User: How does a nanobody hold a surface where charged side chains sit right beside greasy ones? It has to cover the hydrophobic groups without stranding the charges. The target here is a WYL domain-containing protein from Spirosoma.

Target sequence: MNTTQPDSVWSIIDSAITTQRVIQIKQNKSWRTLEPYQFGFPKEGRKQLTIYGYYLDIVPDADTPSRWQLVELENVEEIELTNYWFQPRADYTGQTDLMQTIFCQLTAQKKRRKKRLNKPDIIPYSPN

Starting nanobody: EVQLQASGGGLVQPGGSLRLSCAASGITFSLLTMSWYRQAPGKQREVVATINRFDKTSYQDSVEGRFTISRDMAKNTVYLQMNSLKPEDTAVYFCNALLPTEPDKNYWGQGTQVTVSS

Folding the sequences together gives this model.
């Protein structure tokens, strides 16, 4: 039952970020499912291996107002790659304001075309 | 429209058992994370148990080992089996359906009262 070693946790997170796969982590007897975006040490708090990611299974509340979370990797009991892939969220711009040292991160989605179709003030909106 | 119909609440003696049910309609059940929440008078609503689309579960510490969340995909229904009930379990229980792929999309059922008499 010793399936959660530091090397395997690191390897799974690195693979998940690189291939954009949803992961599931068990800590404190509870499973959490997230899209991992960055892996490293946070700018503030304890120097603990941490994922910056997007929680999928929570409803935001006063204590956890956002699904974007820093997940400290203390006492990881189990970690799993799922067979579900994700695309980076639209509000992920590669921001590093919460992470001091990043060992692996997902590249923000580049917009292939930033061209504004800038016709002078008129946009056709007729259904036919 | 999405509807969650919770049922199974009632009055029970300490040490007793209840099984709550929440039937979901109007949404693809296999994509959902289903949760049970509870709210006691004067307290904030709190998560009790969660089951996701991969059948991974999580429990509040105070109910772990006594409560079991499960689901029946054929009936689009989530259950909360509550054993060894204590007076502090008295609350209105709510089911919640969360669609993880769409930010902030979640749905609440009406509450069902659970009362554990002293």
């Amino acid at each position: 039952m010793n399936t959660t070693q530091p090397d395997s946790v690191w390897s799974i997170i690195d693979s998940a970020i690189t291939t954009q796969r949803v992961i599931q982590i068990k800590q404190n007897k509870s499973w959490r499912t997230l899209e991992p975006y960055q892996f490293g040490f946070p700018k503030e708090g304890r120097k603990q291996l941490t994922i910056y990611g997007y929680y999928l299974d929570i409803v935001p509340d006063a204590d956890t107002p956002s699904r974007w979370q820093l997940v400290e990797l203390e006492n990881v009991e189990e970690i799993e790659l799922t067979n579900y892939w994700f695309q980076p969220r639209a509000d992920y711009t590669g921001q590093t304001d919460l992470m001091q040292t990043i060992f692996c991160q997902l590249t923000a989605q580049k917009k292939r075309r930033k061209k504004r179709l800038n016709k002078p003030d008129i946009i056709p909106y007729s259904p036919n | 429209e999405v509807q969650l119909q919770a049922s199974g609440g009632g009055l029970v003696q300490p040490g007793g058992s209840l099984r709550l049910s929440c039937a979901a309609s109007g949404i693809t059940f296999s994509l959902l994370t289903m949760s049970w929440y509870r709210q006691a008078p004067g307290k904030q609503r709190e998560v009790v148990a969660t089951i996701n689309r991969f059948d991974k579960t999580s429990y509040q510490d105070s109910v772990e080992g006594r409560f079991t969340i499960s689901r029946d995909m054929a009936k689009n229904t989530v259950y909360l089996q509550m054993n060894s009930l204590k007076p502090e379990d008295t609350a209105v229980y709510f089911c919640n359906a969360l669609l993880p792929t769409e930010p902030d999309k979640n749905y609440w059922g009406q509450g069902t009262q659970v009362t554990v008499s002293s």

Reply: Every structure and binding effect discussed here is computed, and none is measured. Numbering runs sequentially along each chain, with no antibody scheme.

The site combines strands with a loop carrying target L56, D57, I58 and V59, an acid among hydrophobic residues. At the start, binder T33 in CDR1 and N52 in CDR2 hydrogen-bond to that acid, while CDR3 lies against the loop. The target also has a T33, in a strand.

User: Does T33→H in the binder damage the interface?

Reply: Yes, binding likely suffers badly. The threonine rests against target D57 and hydrogen-bonds to it, whereas the histidine variant has no reliable bound position. Histidine can donate a hydrogen bond too, but its ring may not fit the same geometry. The starting design remains the parent sequence.

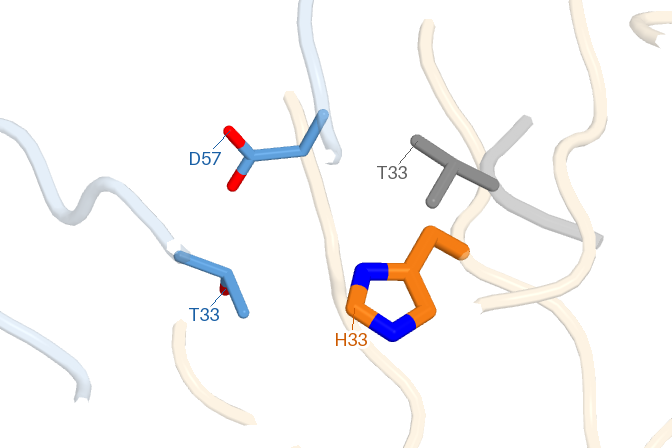
Binder T33→H beside target T33 and D57, with the old side chain gray, the new one orange and target residues blue. Here and below, any dashes link polar atoms that lie close in one sampled model; a bond that most other predictions lack is treated as absent in the text.

User: Is it true that K105→M would leave binding unaffected?

Reply: No, predicted binding rises. Neither lysine nor methionine at this CDR3 position keeps steady contact with the target. Elsewhere, binder framework residue E64 comes to rest against target K29, but the contacts do not explain how the substitution helps. M105 joins the parent sequence.

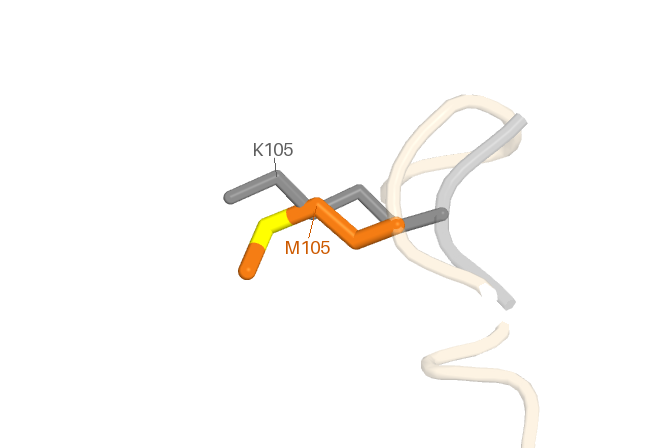
Binder K105→M, with no target residue close enough to be drawn.

User: What happens to binding in the L98→Y variant?

Reply: It likely goes down sharply. Binder L98, in CDR3, nestles against target D57, I58 and V59. With tyrosine, no convincing complex emerges, perhaps because a long, rigid ring cannot follow the loop's contour as leucine does.

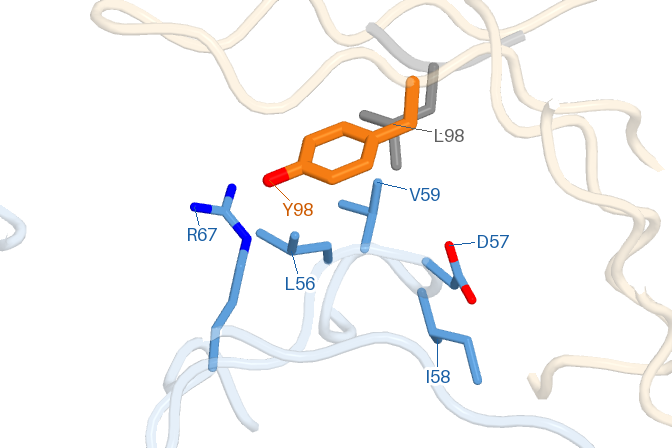
Binder L98→Y beside target L56, D57, I58, V59 and R67.

User: What would you expect binder T33→P to do to the strength of binding, if anything?

Reply: Probably weaken it greatly. Proline has no hydroxyl to replace threonine's hydrogen bond to target D57, and the variant cannot be placed on the target with confidence. Its ring also restricts the backbone, which may distort CDR1.

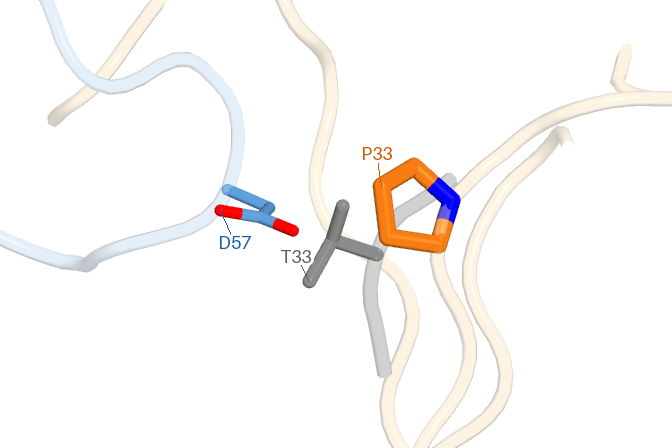
Binder T33→P beside target D57.

User: Suppose someone swapped in P100→Y. Would that be an upgrade for binding?

Reply: No, a predicted downgrade. In the parent sequence, P100 of CDR3 touches target L56 and Y125 and makes a backbone hydrogen bond to target R67. Tyrosine instead lies against target T33 and Y84, the nanobody shifts, and binder P103 picks up a backbone hydrogen bond to R67. The new arrangement apparently does not repay what is lost, so proline stays.

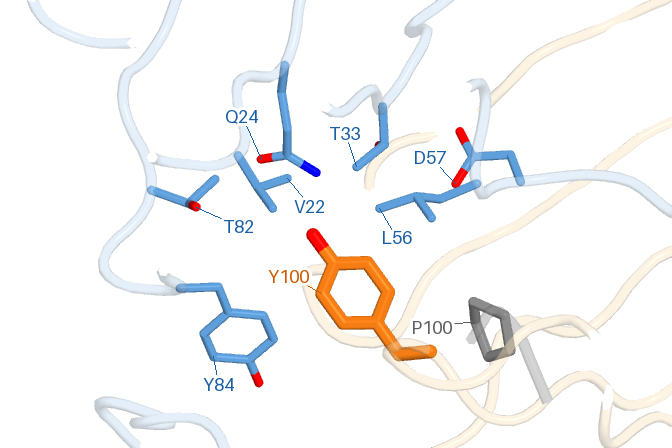
Binder P100→Y amid target residues including T33, L56 and Y84.

User: If the P103→D variant were made, would it lose grip on the target?

Reply: Yes, its grip is expected to loosen severely. This CDR3 proline leans on target R67. Aspartate might seem a natural partner for arginine, yet the variant finds no dependable binding mode. The proline's nonpolar ring, or the shape it gives the loop, may matter more than a possible charge pair.

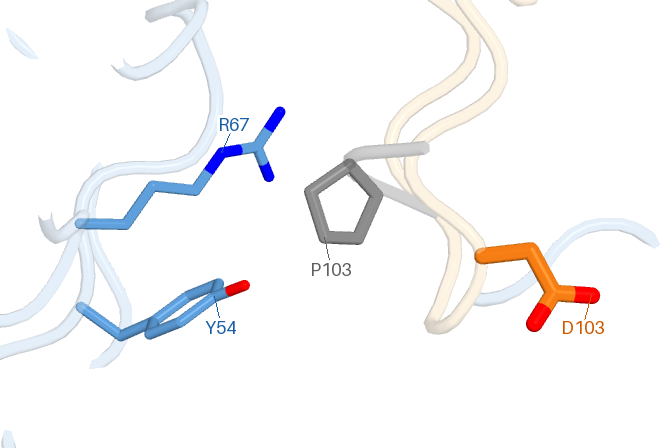
Binder P103→D, overlaid on the parent's pose, near target Y54 and R67.

User: Can you tell me whether L31→Y damages the interface?

Reply: No, binding likely holds. Leucine at this CDR1 position touches target P127, and tyrosine does the same. Either side chain offers a nonpolar face to the proline ring, and the extra bulk seems to add nothing. The parent sequence keeps L31.

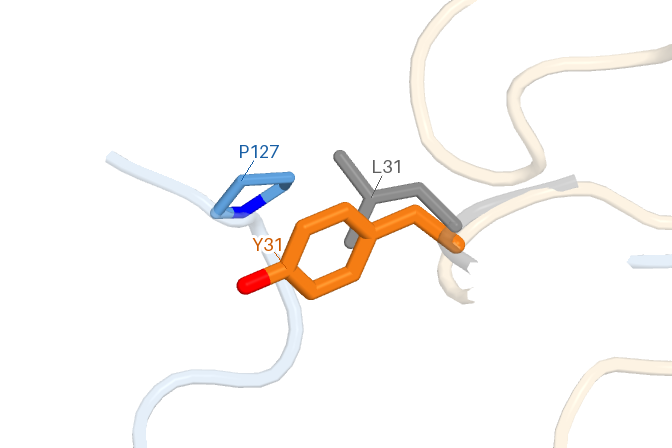
Binder L31→Y beside target P127.

User: Would binder T33→S leave binding unaffected?

Reply: No, computed binding drops steeply. Serine retains a hydroxyl that could in principle bond to target D57, but no trustworthy complex results. Since histidine and proline also fare badly, the position seems to need threonine's whole shape, with the methyl group perhaps supplying packing and orienting the hydroxyl.

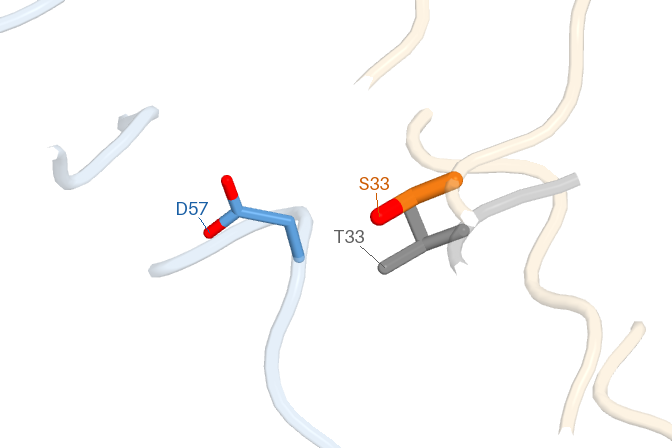
Binder T33→S beside target D57.

User: What happens to binding with T101→Q?

Reply: It likely stays put. In the parent sequence, this CDR3 threonine contacts target Y125 and P127. Glutamine instead touches target I123 and makes a backbone hydrogen bond to target R89, while binder E64 parts from target K29. The gains and losses appear to cancel, and T101 is retained.

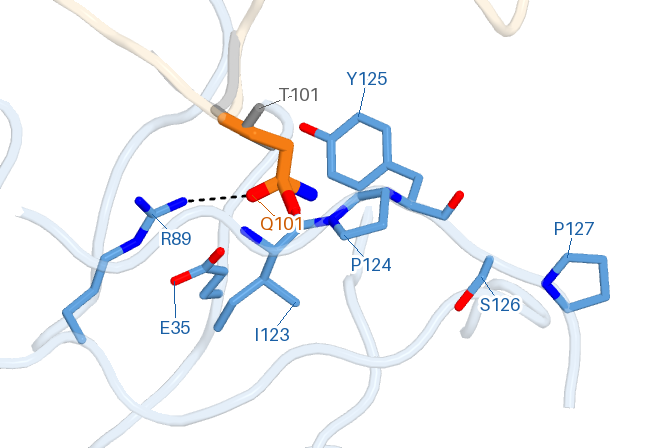
Binder T101→Q among target residues including R89, I123, Y125 and P127.

User: What effect, if any, would you expect from P103→L?

Reply: Probably much weaker binding. Where proline sits against target R67, leucine leaves the nanobody without a well-defined placement. A hydrophobic replacement thus fares poorly just as an acidic one does, which suggests that proline's compact ring and backbone constraint are what count.

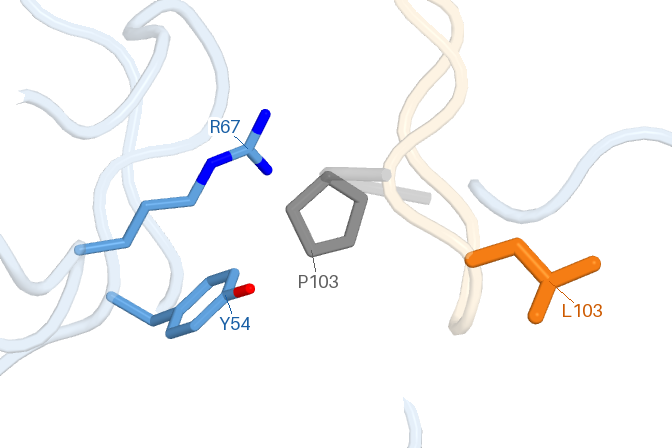
Binder P103→L, overlaid on the parent's pose, near target Y54 and R67.

User: Would swapping in L98→P be an upgrade?

Reply: No, a large predicted downgrade. Leucine reaches target D57, I58 and V59, but the proline variant has no credible docked arrangement. Proline is shorter and lacks a backbone NH, so it may both leave the target loop uncovered and disturb the base of CDR3.

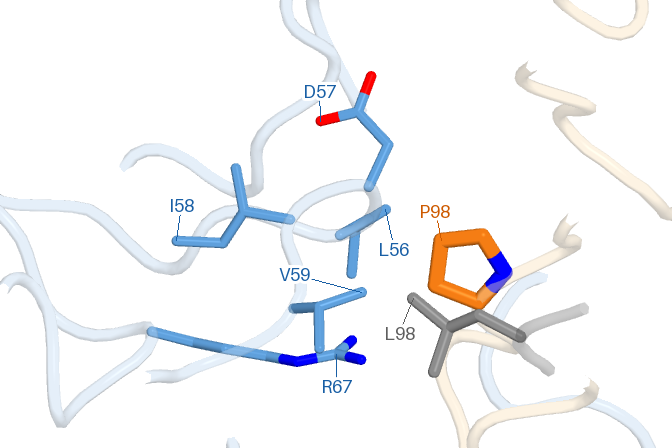
Binder L98→P beside target L56, D57, I58, V59 and R67.

User: Would the Y59→M variant lose grip on the target?

Reply: No, its modelled grip tightens. This CDR2 position makes a backbone hydrogen bond to target S30 with either residue. The substitution trades an aromatic ring for a slimmer, flexible side chain, but the unchanged contact leaves the gain unexplained. M59 joins M105 in the parent sequence.

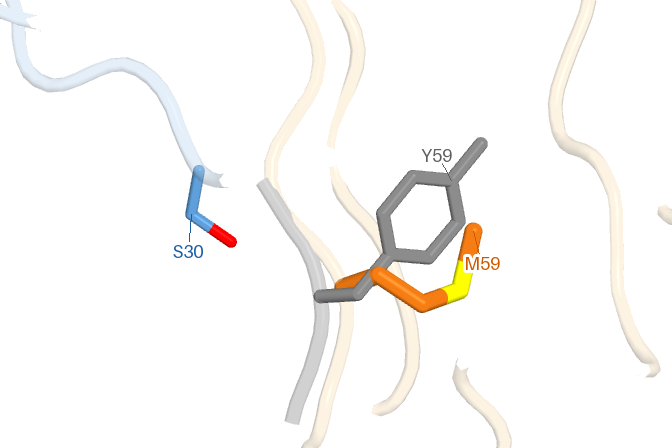
Binder Y59→M beside target S30.

User: Does L98→W harm the interface?

Reply: Yes, binding likely suffers heavily. In the current parent sequence, L98 fits against target D57, I58, V59 and R67. With tryptophan, the bound position becomes uncertain. As with tyrosine, the ring is plausibly too bulky for the space, so hydrophobicity alone does not seem sufficient.

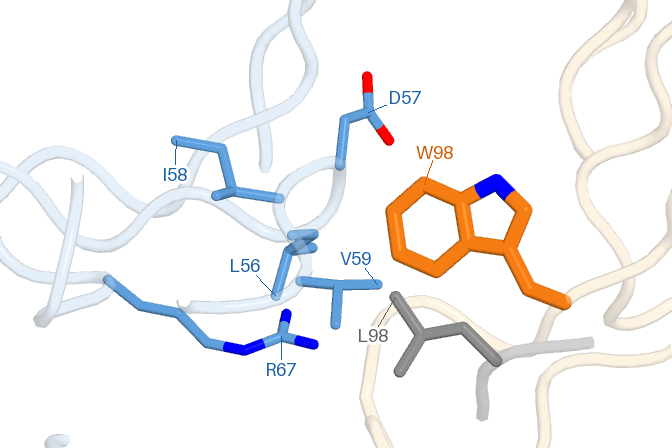
Binder L98→W beside target L56, D57, I58, V59 and R67.

User: Is it true that F54→D would make no difference to binding?

Reply: No, binding is predicted to rise. The CDR2 phenylalanine lies against target Q24, Y84 and Y125. Aspartate still touches Y84 and now hydrogen-bonds to both Q24 and Y84, whose amide and hydroxyl are suitable donors for a carboxylate.

In the binder framework, Y37 settles against target V59 and hydrogen-bonds to its backbone, and Q44 meets target A62. Meanwhile, binder N52, R53 and L98 lose their packing against target D57, Y125 and V59, respectively. The new interactions probably outweigh those losses, and D54 enters the parent sequence.

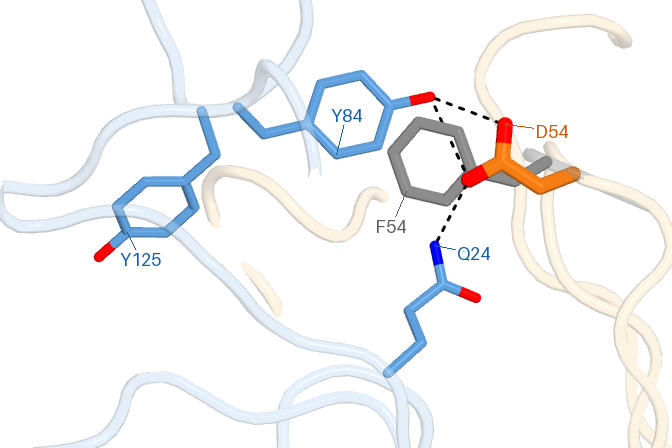
Binder F54→D beside target Q24, Y84 and Y125.

User: What happens to binding in the N52→H variant?

Reply: It likely falls a long way. Binder N52 hydrogen-bonds to target T33. Histidine instead presses on target W31 and D57 and hydrogen-bonds to D57, while binder S58 gains contact with target S30. However, binder T33 loses both its bond and its packing with D57, and binder D54 loses its bond to target Q24. The larger ring seems to make its own contacts at its neighbors' expense, so N52 stays.

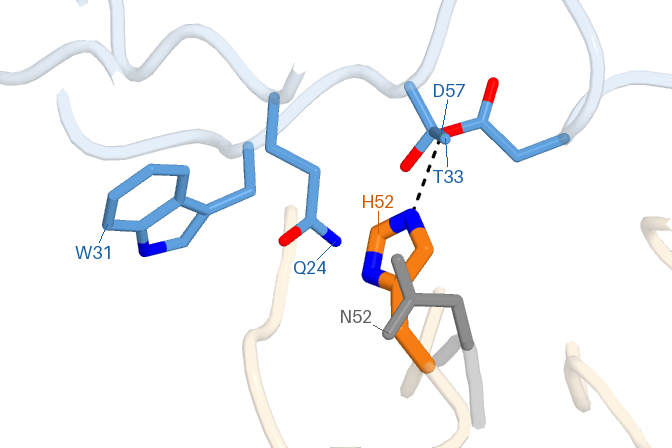
Binder N52→H beside target Q24, W31, T33 and D57.

User: What would you expect K56→T to do to binding strength?

Reply: Probably weaken it drastically. This CDR2 lysine lies along target Q24 and W31 and forms a salt bridge with target E80. The threonine variant yields no reliable complex, plausibly because a short, neutral side chain supplies neither the reach nor the charge.

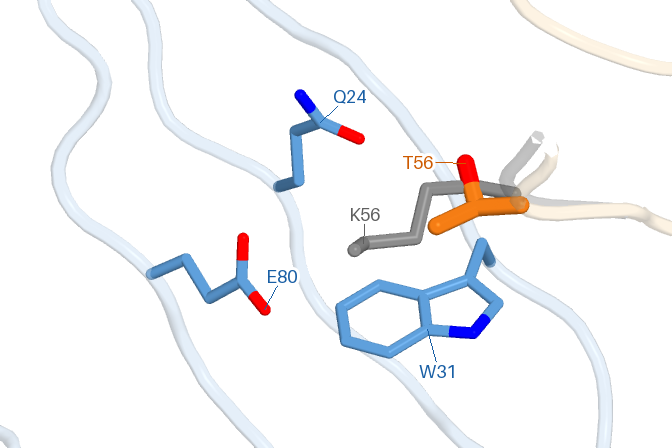
Binder K56→T, overlaid on the parent's pose, near target Q24, W31 and E80.

User: Suppose someone swapped in L98→I. Would that be an upgrade?

Reply: No, the prediction is more of a wash. Leucine now touches target D57 and I58, while isoleucine keeps only I58. Binder T33 also loses its hydrogen bond to D57, and binder Q44 leaves target A62. The contacts do not show why these losses cost so little, though an aliphatic side chain of the same size may preserve the overall fit. The parent sequence keeps L98.

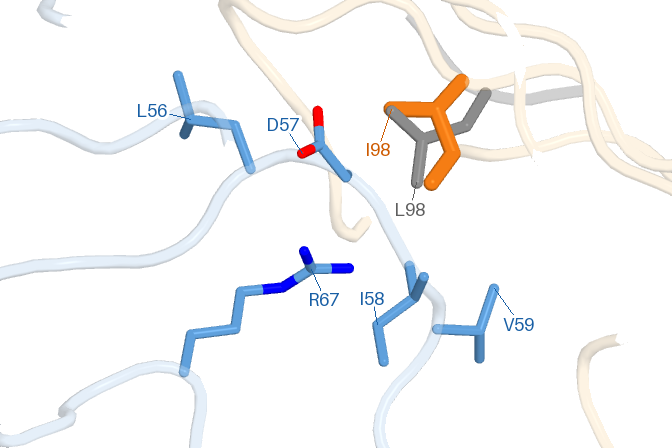
Binder L98→I beside target L56, D57, I58, V59 and R67.

User: Which design comes out best overall?

Reply: The one carrying F54→D/Y59→M/K105→M. It is predicted to bind far better than the starting nanobody, and its interface is modelled with confidence.

Final sequence: EVQLQASGGGLVQPGGSLRLSCAASGITFSLLTMSWYRQAPGKQREVVATINRDDKTSMQDSVEGRFTISRDMAKNTVYLQMNSLKPEDTAVYFCNALLPTEPDMNYWGQGTQVTVSS

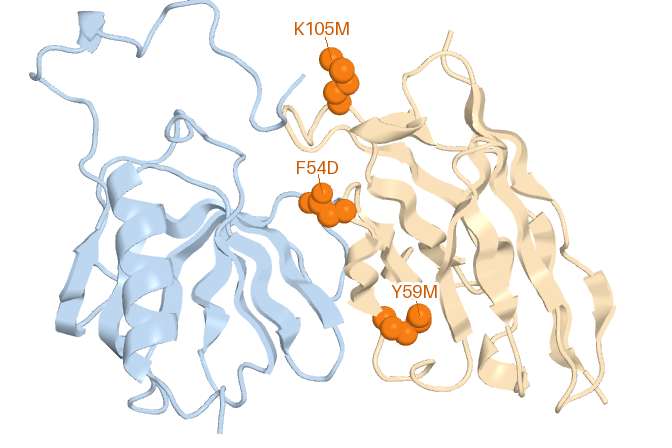
The whole final complex, with the target pale blue, the binder pale orange and the side chains that differ from the start as orange spheres.

User: What does this target want from a binder?

Reply: The predictions favor a close fit around the target's D57 loop, with threonine at binder position 33 and leucine or isoleucine at 98. In the final model, binder Y37, N106 and W108 also cover target V59, though no variant probes them. In CDR3, proline is favored at 100 and especially at 103, which meets target L56 and R67, next to a salt bridge between binder D104 and R67.

In CDR2, the predictions favor matched polar groups: asparagine at 52 for target T33, aspartate at 54 for target Q24 and Y84, and lysine at 56 to lie along target W31 and pair with E80. Methionine is preferred at binder positions 59 and 105 for reasons the contacts leave open, while 31 tolerates tyrosine and 101 tolerates glutamine.

The binder substitutions to avoid, by these predictions, are aromatic rings or proline at 98, histidine at 52, a short neutral residue at 56, loss of either CDR3 proline, and replacement of T33, even by something as similar as serine.